Researcher: The target is the CATRA-Associated Small Protein domain-containing protein from Pseudofrankia: MGSSPVPADNREQALLTLSLARRWRLSAEQWDEVNKTLTELWKALRAGNPAAFAEAADDLLFFGPPREVTDVDGTVVEPAPGKIQERLNTLIHTLTDPSASLAPSDSRHPDRTKP

The starting antibody Fv is: VH: QVQLVQSGAEVKKPGSSVKVSCKASGYTFSSYPIHWVRQAPGQGLEWIGYIHLLFDDIEYNQKFKDKATITADESTNTAYMELSSLRSEDTAVYYCARGRLIPQYWGQGTLVTVSS VL: DIQMTQSPSTLSASVGDRVTITCSASSSLSSIHWYQQKPGKAPKLLIYTTSNLQSGVPARFSGSGSGTEFTLTISSLQPDDFATYYCHQNQQLPQTFGQGTKVEVK

In silico complex, binder last:
């Protein structure tokens, strides 16, 4: 298995946060911020920029819901929209699978289907 | 099965432009990026850039930033690369390739010849 | 830009020979990839992430290396292996290829 330019503990922390994010329930505005952060995480990963990767991973963790949510202002929360789910799944797959530099030969299993 | 079929060879005059197409099939087009790579006659491979619709990510080799414009049309599963202000040095075979982080499945190539 | 320098540029060999191609990077890399190209054809991925064979690639091909020095080895050259080989990195943008090594009939 080839090494990644992103240090192992940064990769492991990002994987934990991404996995948690698949279960988050956030407002549309919060999902917009998460979506921008996922884009930055991808760009850092494909460019081999460990500092930018670590920063984006920390930002993602910060956007997570509070440990106990009190919705006193009636803010509507929702699970991740489909595109964001696909982004999460793609990032998780790319970070965990040494063959992830490659796309699968069978399109019946796009990354959004699971980790 | 993954297929990438590129548009046919082009002969162009200096100063003109050309748009090479790359029609993809056999996979969910927006989920995987398209890379563009060129090969001048008798020369090696040069990465031009890529487009990844899922992440709204378009990136260029700075060498080609003012030469190439990469786009895609999800409704037709087609990626495009436009080369502007053509010069004789732009004569090459231009490949598209599907991958994730690296080019993996390649189109057949499009020869662009720039001559007066 | 990370420069990838292959050695040799051209290699004359006979069927059955052990062939070794080296790739030197201008900066330390975690991994590299190898492509094969025959005249008039698109490149074909052979080895990804230094040492993993792409599906359908014969076991006589192997890759190794770390840091700035990487190798592609063909343990017993076959007629189908006369081609040009390129190393490739995607750790730093722009992605770059080596200049190529042409393996030709002696």
């Amino acid at each position: 298995m080839g090494s990644s330019p992103v240090p192992a503990d940064n990769r492991e922390q990002a994987l934990l946060t991404l996995s948690l994010a698949r279960r988050w329930r956030l407002s549309a505005e919060q999902w917009d911020e998460v979506n921008k952060t996922l884009t930055e995480l991808w760009k850092a990963l494909r460019a081999g920029n460990p500092a930018a990767f670590a920063e984006a991973a920390d930002d993602l963790l910060f956007f997570g819901p509070p440990r106990e949510v009190t919705d006193v202002d009636g803010t509507v929360v929702e699970p991740a929209p489909g595109k964001i789910q696909e982004r999460l799944n793609t990032l998780i797959h790319t970070l965990t699978d040494p063959s992830a530099s490659l796309a699968p030969s069978d399109s019946r299993h796009p990354d959004r289907t699971k980790p | 099965q993954v297929q990438l079929v590129q548009s046919g060879a082009e002969v162009k005059k200096p100063g003109s432009s050309v748009k090479v197409s790359c029609k993809a099939s056999g996979y969910t087009f927006s989920s995987y990026p398209i890379h563009w790579v060129r090969q001048a006659p008798g020369q090696g491979l040069e990465w031009i850039g890529y487009i990844h619709l899922l992440f709204d990510d378009i990136e260029y080799n700075q060498k080609f930033k003012d030469k190439a414009t990469i786009t895609a049309d999800e409704s037709t599963n087609t990626a495009y690369m436009e080369l502007s202000s053509l010069r004789s040095e732009d004569t090459a075979v231009y490949y598209c390739a599907r991958g994730r982080l690296i080019p993996q499945y390649w189109g057949q190539g499009t020869l662009v010849t720039v001559s007066s | 830009d990370i420069q990838m320098t292959q050695s040799p540029s051209t290699l004359s060999a006979s069927v059955g020979d052990r062939v070794t191609i080296t790739c030197s990077a201008s900066s330390s890399l975690s991994s590299i990839h190898w492509y094969q190209q025959k005249p008039g054809k698109a490149p074909k991925l052979l080895i990804y992430t230094t040492s993993n064979l792409q599906s359908g690639v014969p076991a006589r091909f192997s890759g190794s290396g770390s840091g700035t020095e990487f190798t592609l080895t063909i343990s017993s050259l076959q007629p189908d292996d006369f081609a040009t080989y390129y190393c490739h990195q995607n750790q730093q943008l722009p992605q770059t290829f080596g200049q190529g090594t042409k393996v030709e009939v002696k």

Where do they meet?

Modeller: On a helical surface including target Trp42, Arg46, Glu86, Arg87 and Thr90, and on loops around Ser3 and Leu102. All structures and outcomes here are predictions, not experimental results. H: and L: mark the binder's heavy and light chains, each numbered sequentially; unprefixed residues are the target's. Each step modifies the template, the best design so far.

Researcher: Is the H:Leu101→Thr variant a stronger binder?

Modeller: No, it is predicted to be weaker. This CDR-H3 leucine lies against Trp42, Arg46, Thr94 and Ser101, hydrogen bonding with Ser101 backbone to backbone. Threonine only grazes Trp42 and Ala100, and is probably too short to fill the space.

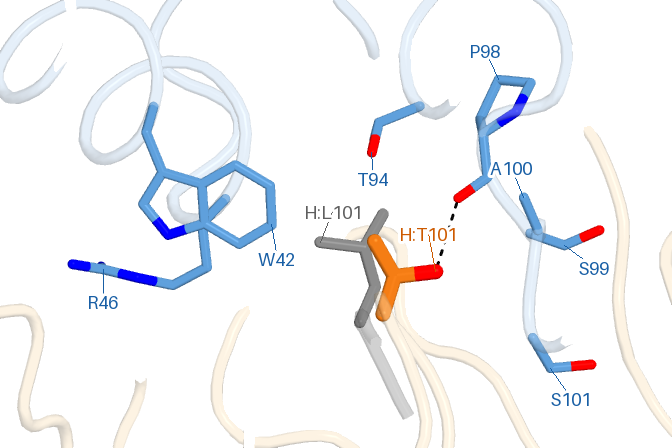
H:Leu101→Thr, with the old side chain gray, the new one orange, and target residues including Trp42, Arg46 and Ser101 blue. These views use one predicted model apiece and draw its polar contacts as dashes; the description keeps to bonds found in a majority of the models.

Researcher: After H:Arg100→Leu with L:Leu93→Tyr, does binding go down?

Modeller: No, predicted binding goes up, and both changes enter the template. H:Leu100 trades arginine's hydrogen bonds to the Ser101 and Leu102 backbones for packing against Trp42 and Ala100. In CDR-L3, tyrosine covers Arg46 and Ala47 as leucine did. Nonpolar packing may outweigh the losses, which include H:Arg98's bond to Pro104 and H:Tyr105's contact with Ser105, but neither change can be credited alone.

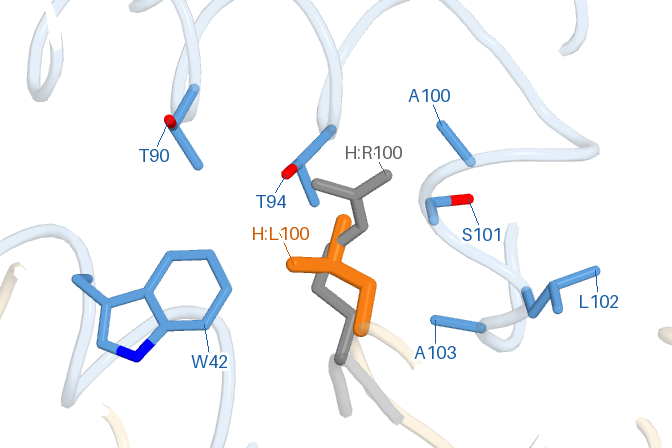
H:Arg100→Leu beside target Trp42, Ala100, Ser101 and Leu102.

Researcher: What does H:Asp57→Gly do to binding?

Modeller: Modelled binding becomes far weaker. This CDR-H2 aspartate hydrogen bonds to Trp42, rests against it and Lys43, and forms a salt bridge with Arg46. Glycine keeps none of that. The links from H:Ser31 to Glu86, H:Tyr50 to Trp42 and H:Asp56 to Arg87 also go, suggesting that aspartate steadies the wider interface.

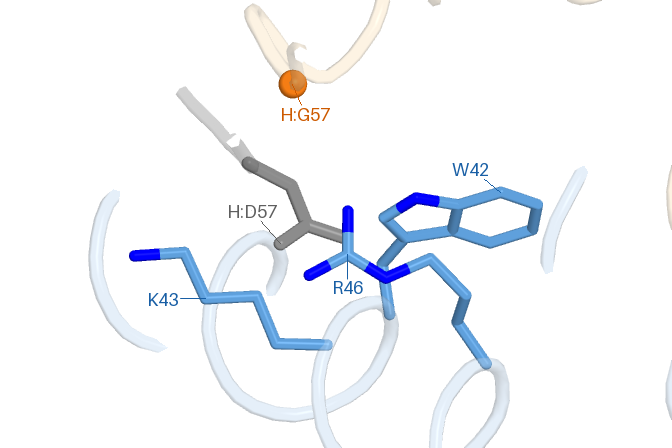
H:Asp57→Gly beside target Trp42, Lys43 and Arg46.

Researcher: Is H:Leu54→Asn tolerated without loss of affinity?

Modeller: No, predicted affinity falls sharply. This CDR-H2 leucine lies across Glu86, Arg87 and Thr90. Asparagine stays against Glu86 and Arg87 and adds hydrogen bonds to Thr90 and the Glu86 backbone. These probably fail to repay the cost of stripping water from an amide and losing leucine's nonpolar surface.

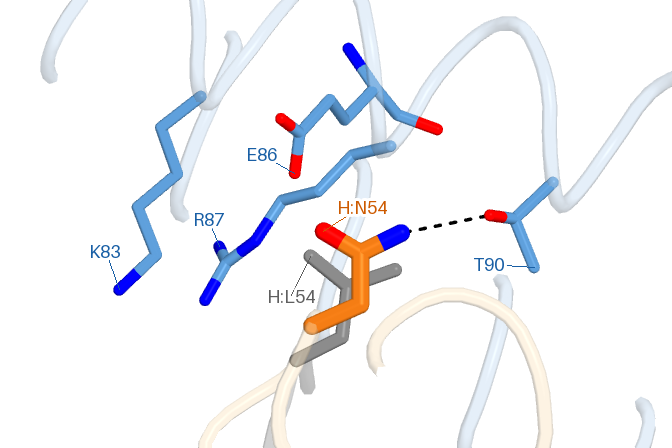
H:Leu54→Asn beside target Glu86, Arg87 and Thr90.

Researcher: Would H:Leu100→Phe with H:Ile102→Asn be worth keeping?

Modeller: No, computed binding declines. Phenylalanine leaves Trp42 and Ala100 for Thr90, His93, Thr94 and the loop from Leu102 to Pro104. Asparagine touches Ser101, where isoleucine met Leu102. Losing that nonpolar pairing may hurt, though this step cannot separate the changes.

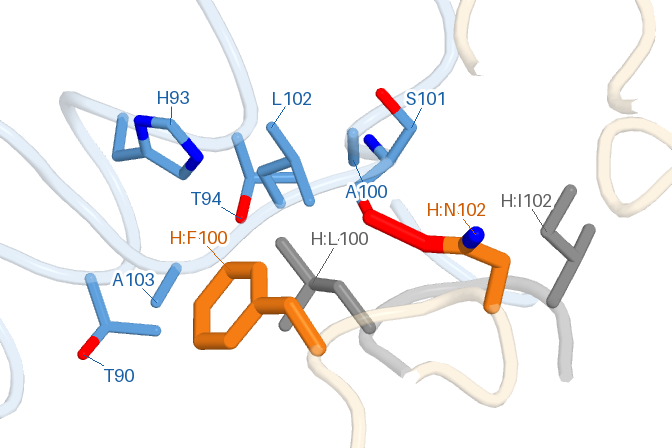
H:Leu100→Phe and H:Ile102→Asn near target Thr90, His93, Ser101 and Leu102.

Researcher: How does H:Ile102→Leu rank against the template?

Modeller: About level in predicted binding, so isoleucine stays. Both isomers rest against target Leu102, which seems to accept either nonpolar shape.

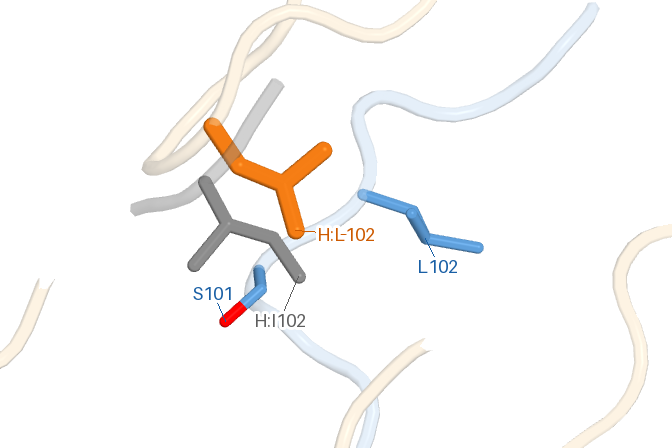
H:Ile102→Leu beside target Ser101 and Leu102.

Researcher: Does H:His52→Phe make a stronger binder?

Modeller: Yes, it is predicted to be stronger, and it joins the template. Both rings meet Trp42 from CDR-H2, but the less polar phenyl ring may suit the indole better. L:Gln92 also gains contact with Ser3.

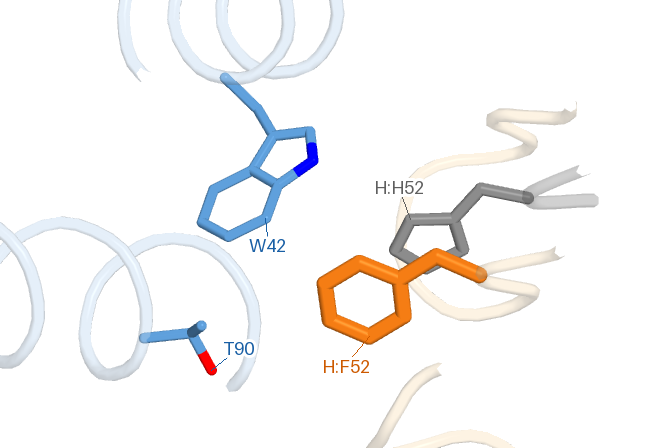
H:His52→Phe beside target Trp42 and Thr90.

Researcher: Does binding drop after H:Asp57→Asn?

Modeller: Yes, predicted binding drops. Asparagine keeps the hydrogen bond and packing with Trp42, but loses the Lys43 contact and the Arg46 salt bridge. H:Leu100 also slips off Trp42. Since the shapes are similar, the negative charge probably matters.

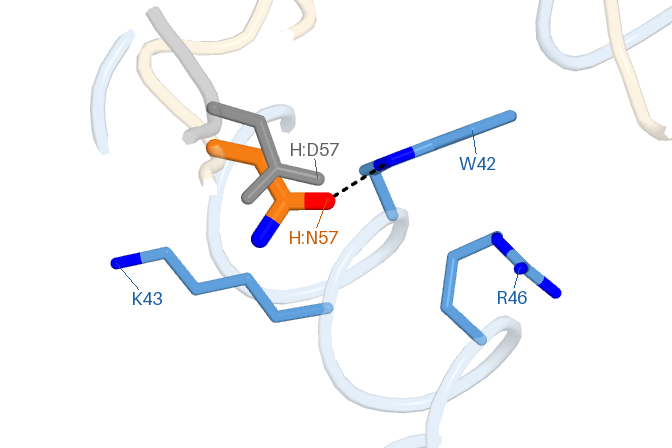
H:Asp57→Asn near target Trp42, Lys43 and Arg46.

Researcher: What follows from H:Phe52→Tyr with H:Leu54→Gly?

Modeller: Binding is expected to become much weaker. Tyrosine still meets Trp42. Glycine retains the backbone hydrogen bond to Arg87 but gives up leucine's packing across Glu86, Arg87 and Thr90, and L:Gln91 loses Pro5. The missing leucine is a plausible cause, although tyrosine's hydroxyl could contribute.

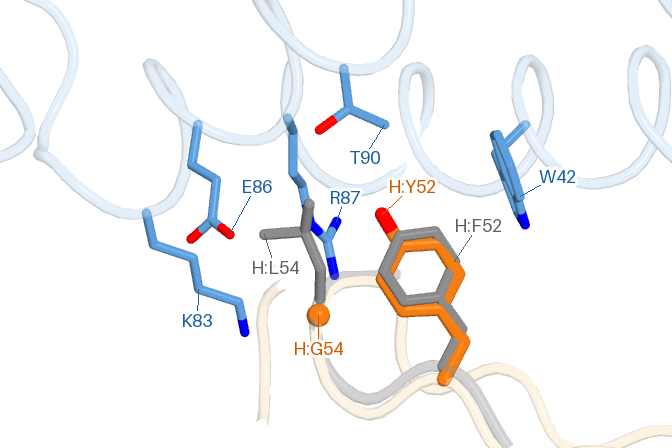
H:Phe52→Tyr and H:Leu54→Gly near target Trp42, Glu86, Arg87 and Thr90.

Researcher: Can the template take H:Leu54→Arg without losing affinity?

Modeller: No, modelled affinity falls. Arginine keeps the Glu86 and Arg87 contacts, adds a salt bridge to Glu86, and replaces packing at Thr90 with a hydrogen bond. Meanwhile H:Ser31 loses its bond to Glu86. Despite its charges, this patch apparently prefers a nonpolar partner, perhaps for its side chains' carbon stems.

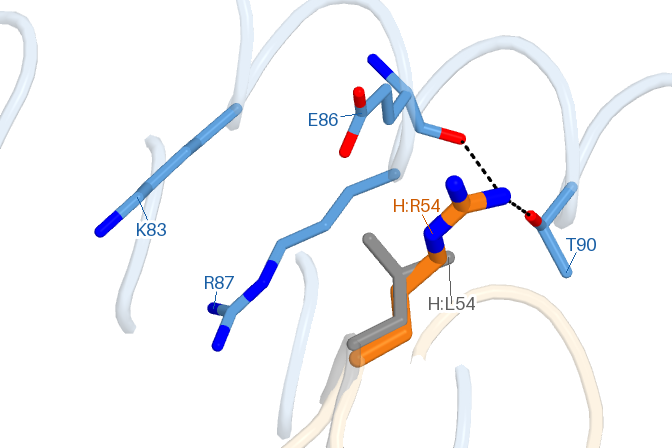
H:Leu54→Arg beside target Glu86, Arg87 and Thr90.

Researcher: Is H:Leu100→Tyr worth adopting?

Modeller: Not especially; predicted binding barely moves, and leucine stays. Tyrosine leaves Trp42 to lie against Thr90, His93 and Ser101 through Ala103, hydrogen bonding to Thr94 and the Thr90 backbone. The gains may simply balance what it gives up.

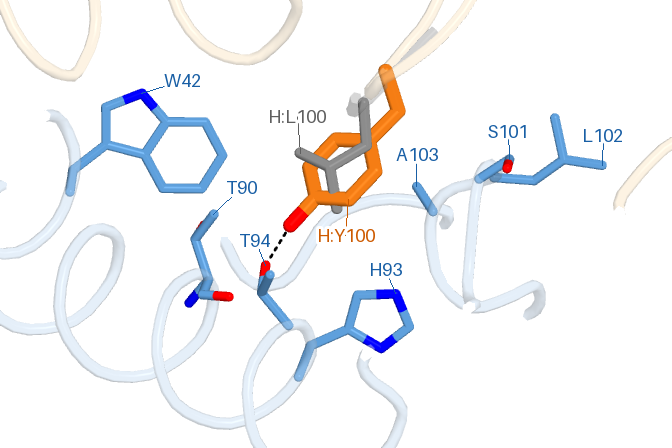
H:Leu100→Tyr among target Trp42, Thr90, His93 and Thr94.

Researcher: Where does H:Gly99→Thr with H:Leu100→Phe rank?

Modeller: Below the template in computed binding. Glycine has no lasting target contact, and threonine only brushes Ser101 through Ala103. Phenylalanine keeps Trp42 and spreads over Thr90, His93, Thr94 and the following loop. However, H:Gln104 loses its bond to Ala103, and L:Gln91 loses Ser3 and Pro5. The combined bulk in CDR-H3 may displace other contacts.

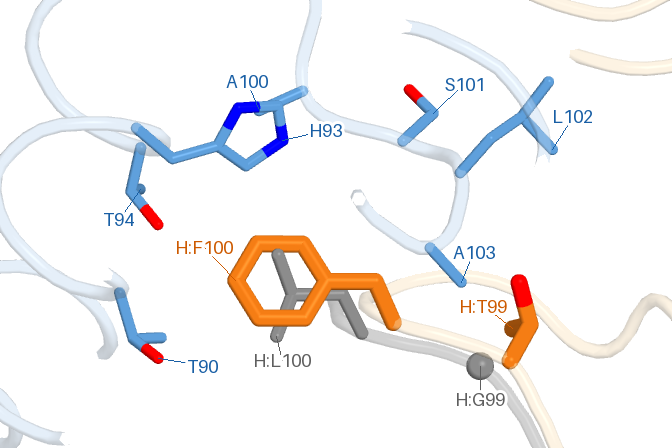
H:Gly99→Thr and H:Leu100→Phe near target His93, Thr94, Ser101 and Ala103.

Researcher: Is the H:Glu59→Trp variant stronger?

Modeller: No, it is predicted to bind about as well, so glutamate stays. This CDR-H2 position loses its salt bridge with Arg46 but still lies against it, and H:Leu100 gains contact with Leu102. An indole against arginine may compensate for the lost charge pairing.

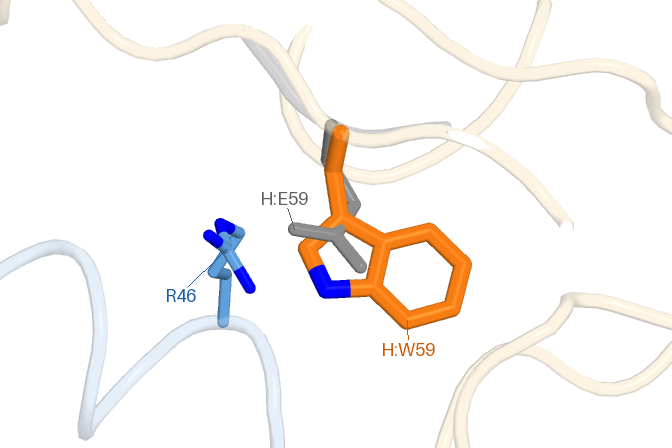
H:Glu59→Trp beside target Arg46.

Researcher: With H:Phe52→Leu and L:Gln91→Asn, does binding go down?

Modeller: Yes, modelled binding goes down. Leucine still touches Trp42, without an aromatic face. In CDR-L3, glutamine meets Pro5 and bonds through its backbone to Ser3, whereas the shorter asparagine only skims Ser3 and Ala47. L:Gln92 loses Ser3 too, though H:Leu100 gains Leu102. Either change could be responsible.

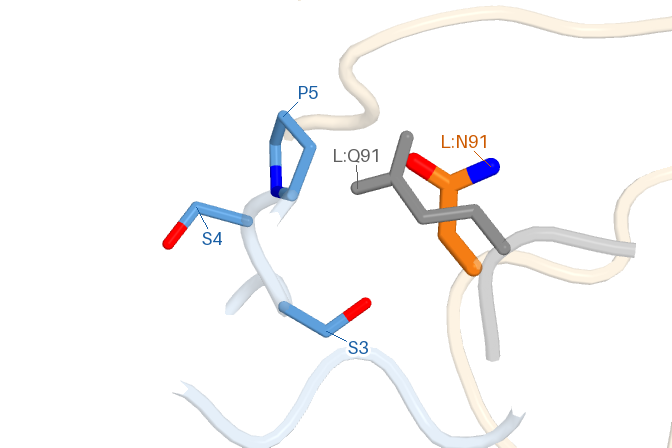
L:Gln91→Asn beside target Ser3, Ser4 and Pro5.

Researcher: What effect does H:Tyr32→Trp with H:Tyr105→Val have?

Modeller: Essentially none on predicted binding, and neither is kept. In CDR-H1, tryptophan exchanges Ala103 and Pro104 for Ser105 and Arg108. In CDR-H3, valine gives up tyrosine's faint contact with Ser105. This stretch of the target may accept alternative packing.

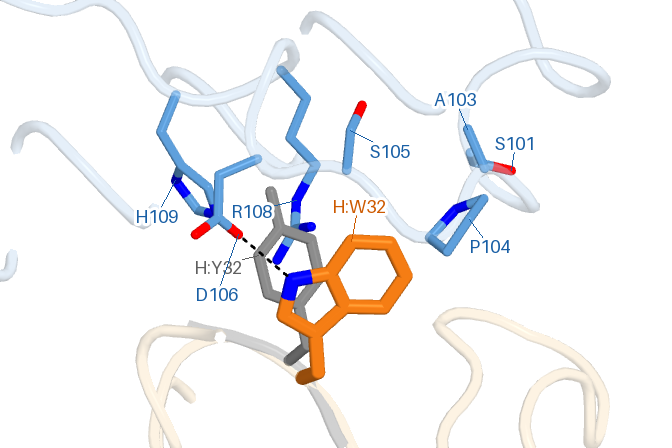
H:Tyr32→Trp near target Ala103, Pro104, Ser105 and Arg108.

Researcher: Is affinity preserved with H:Leu101→Phe and L:His33→Tyr?

Modeller: No, predicted affinity decreases, and the binder shifts on the target. Phenylalanine keeps Trp42, Arg46 and Ser101 and adds Thr94 and Leu102, but loses the backbone bond to Ser101. In CDR-L1, histidine only grazes Ser101, while tyrosine meets Leu102 and bonds to its backbone. H:Ile102 and H:Gln104 lose Leu102, and H:Tyr32 loses Ala103. Despite gains such as an H:Asp56 salt bridge to Lys83, the larger rings may crowd the loop.

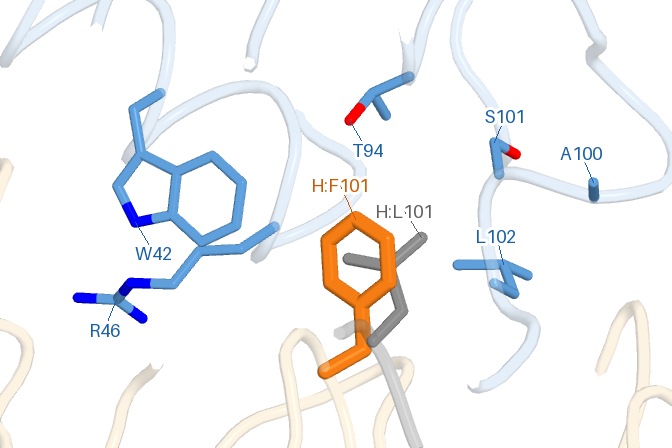
H:Leu101→Phe among target Trp42, Arg46, Ser101 and Leu102.

Researcher: Would H:Ser31→Asn with L:Gln54→Ala be worth keeping?

Modeller: Not especially; computed binding hardly changes, and the template stands. In CDR-H1, asparagine preserves serine's hydrogen bond to Glu86. In CDR-L2, alanine removes only a glancing contact with Leu102. Elsewhere H:Leu100 gains Leu102 while H:Leu54 loses Thr90, possibly an even trade.

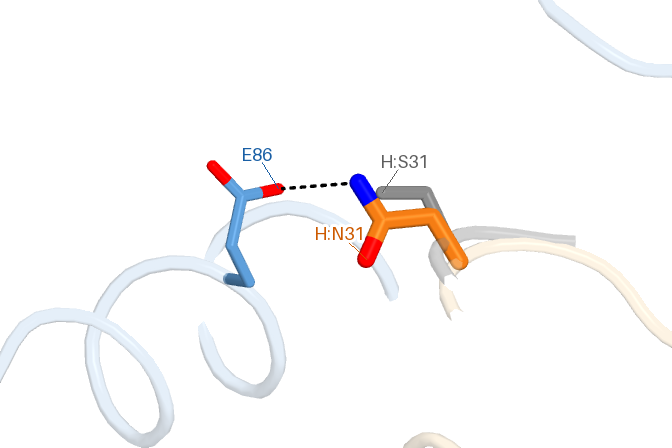
H:Ser31→Asn beside target Glu86.

Researcher: How does H:Gly99→Lys with H:Tyr105→Asn compare with the template?

Modeller: It ranks far below in predicted binding. Unlike glycine, lysine reaches the target, touching Leu102 and bonding to the Ala100 backbone. Asparagine loses tyrosine's light touch on Ser105. H:Tyr32 comes off Ala103, H:Gln104 off Leu102, and L:Gln91 off Pro5. CDR-H3 may need glycine's small size or flexibility, but neither glycine replacement is tested alone.

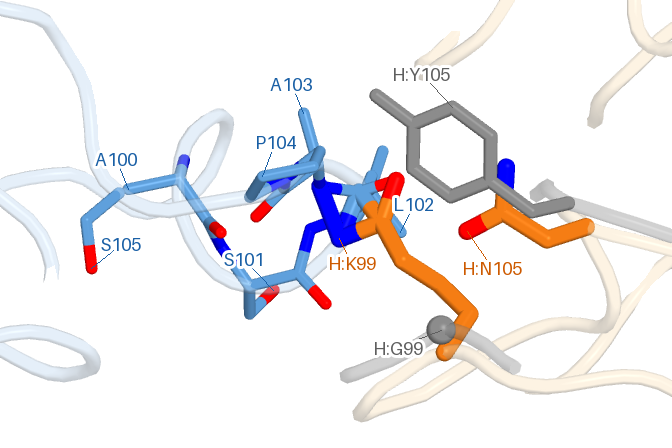
H:Gly99→Lys and H:Tyr105→Asn beside target Ala100 through Ser105.

Researcher: Which design is best overall?

Modeller: The one carrying H:His52→Phe, H:Arg100→Leu and L:Leu93→Tyr. It is predicted to bind far better than the start, with a confidently modelled interface: VH: QVQLVQSGAEVKKPGSSVKVSCKASGYTFSSYPIHWVRQAPGQGLEWIGYIFLLFDDIEYNQKFKDKATITADESTNTAYMELSSLRSEDTAVYYCARGLLIPQYWGQGTLVTVSS VL: DIQMTQSPSTLSASVGDRVTITCSASSSLSSIHWYQQKPGKAPKLLIYTTSNLQSGVPARFSGSGSGTEFTLTISSLQPDDFATYYCHQNQQYPQTFGQGTKVEVK

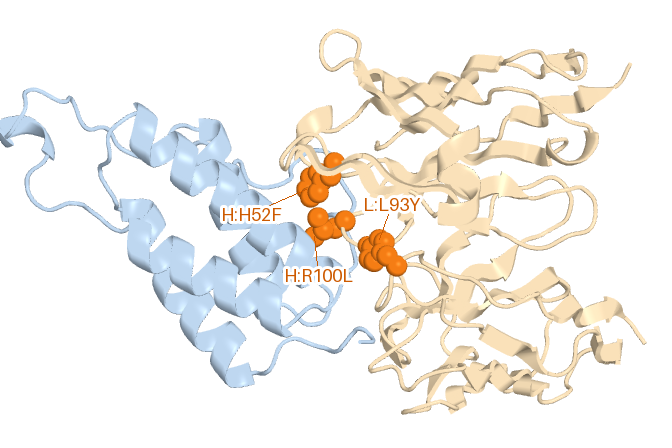
The final complex, with the target pale blue, the binder pale orange, and side chains that differ from the start as orange spheres.

Researcher: What does this target want from a binder?

Modeller: The predictions favor nonpolar packing around Trp42, from an aromatic H:Phe52 and a medium-sized H:Leu101. They favor a negatively charged H:Asp57 beside Trp42 and Arg46, and a nonpolar H:Leu54 across Glu86, Arg87 and Thr90. H:Leu100 and L:Tyr93 are favored as a pair. There is latitude for tryptophan at H:59, tyrosine at H:100 or leucine at H:102.

They argue against polar replacements for H:Leu54, removing H:Asp57's charge, or shrinking H:Leu101 to threonine. Paired changes suggest, less firmly, keeping H:Gly99, L:Gln91 and a nonpolar H:102, and avoiding phenylalanine at H:100 or H:101. Above all, they favor preserving well-fitted packing over simply adding hydrogen bonds or bulk.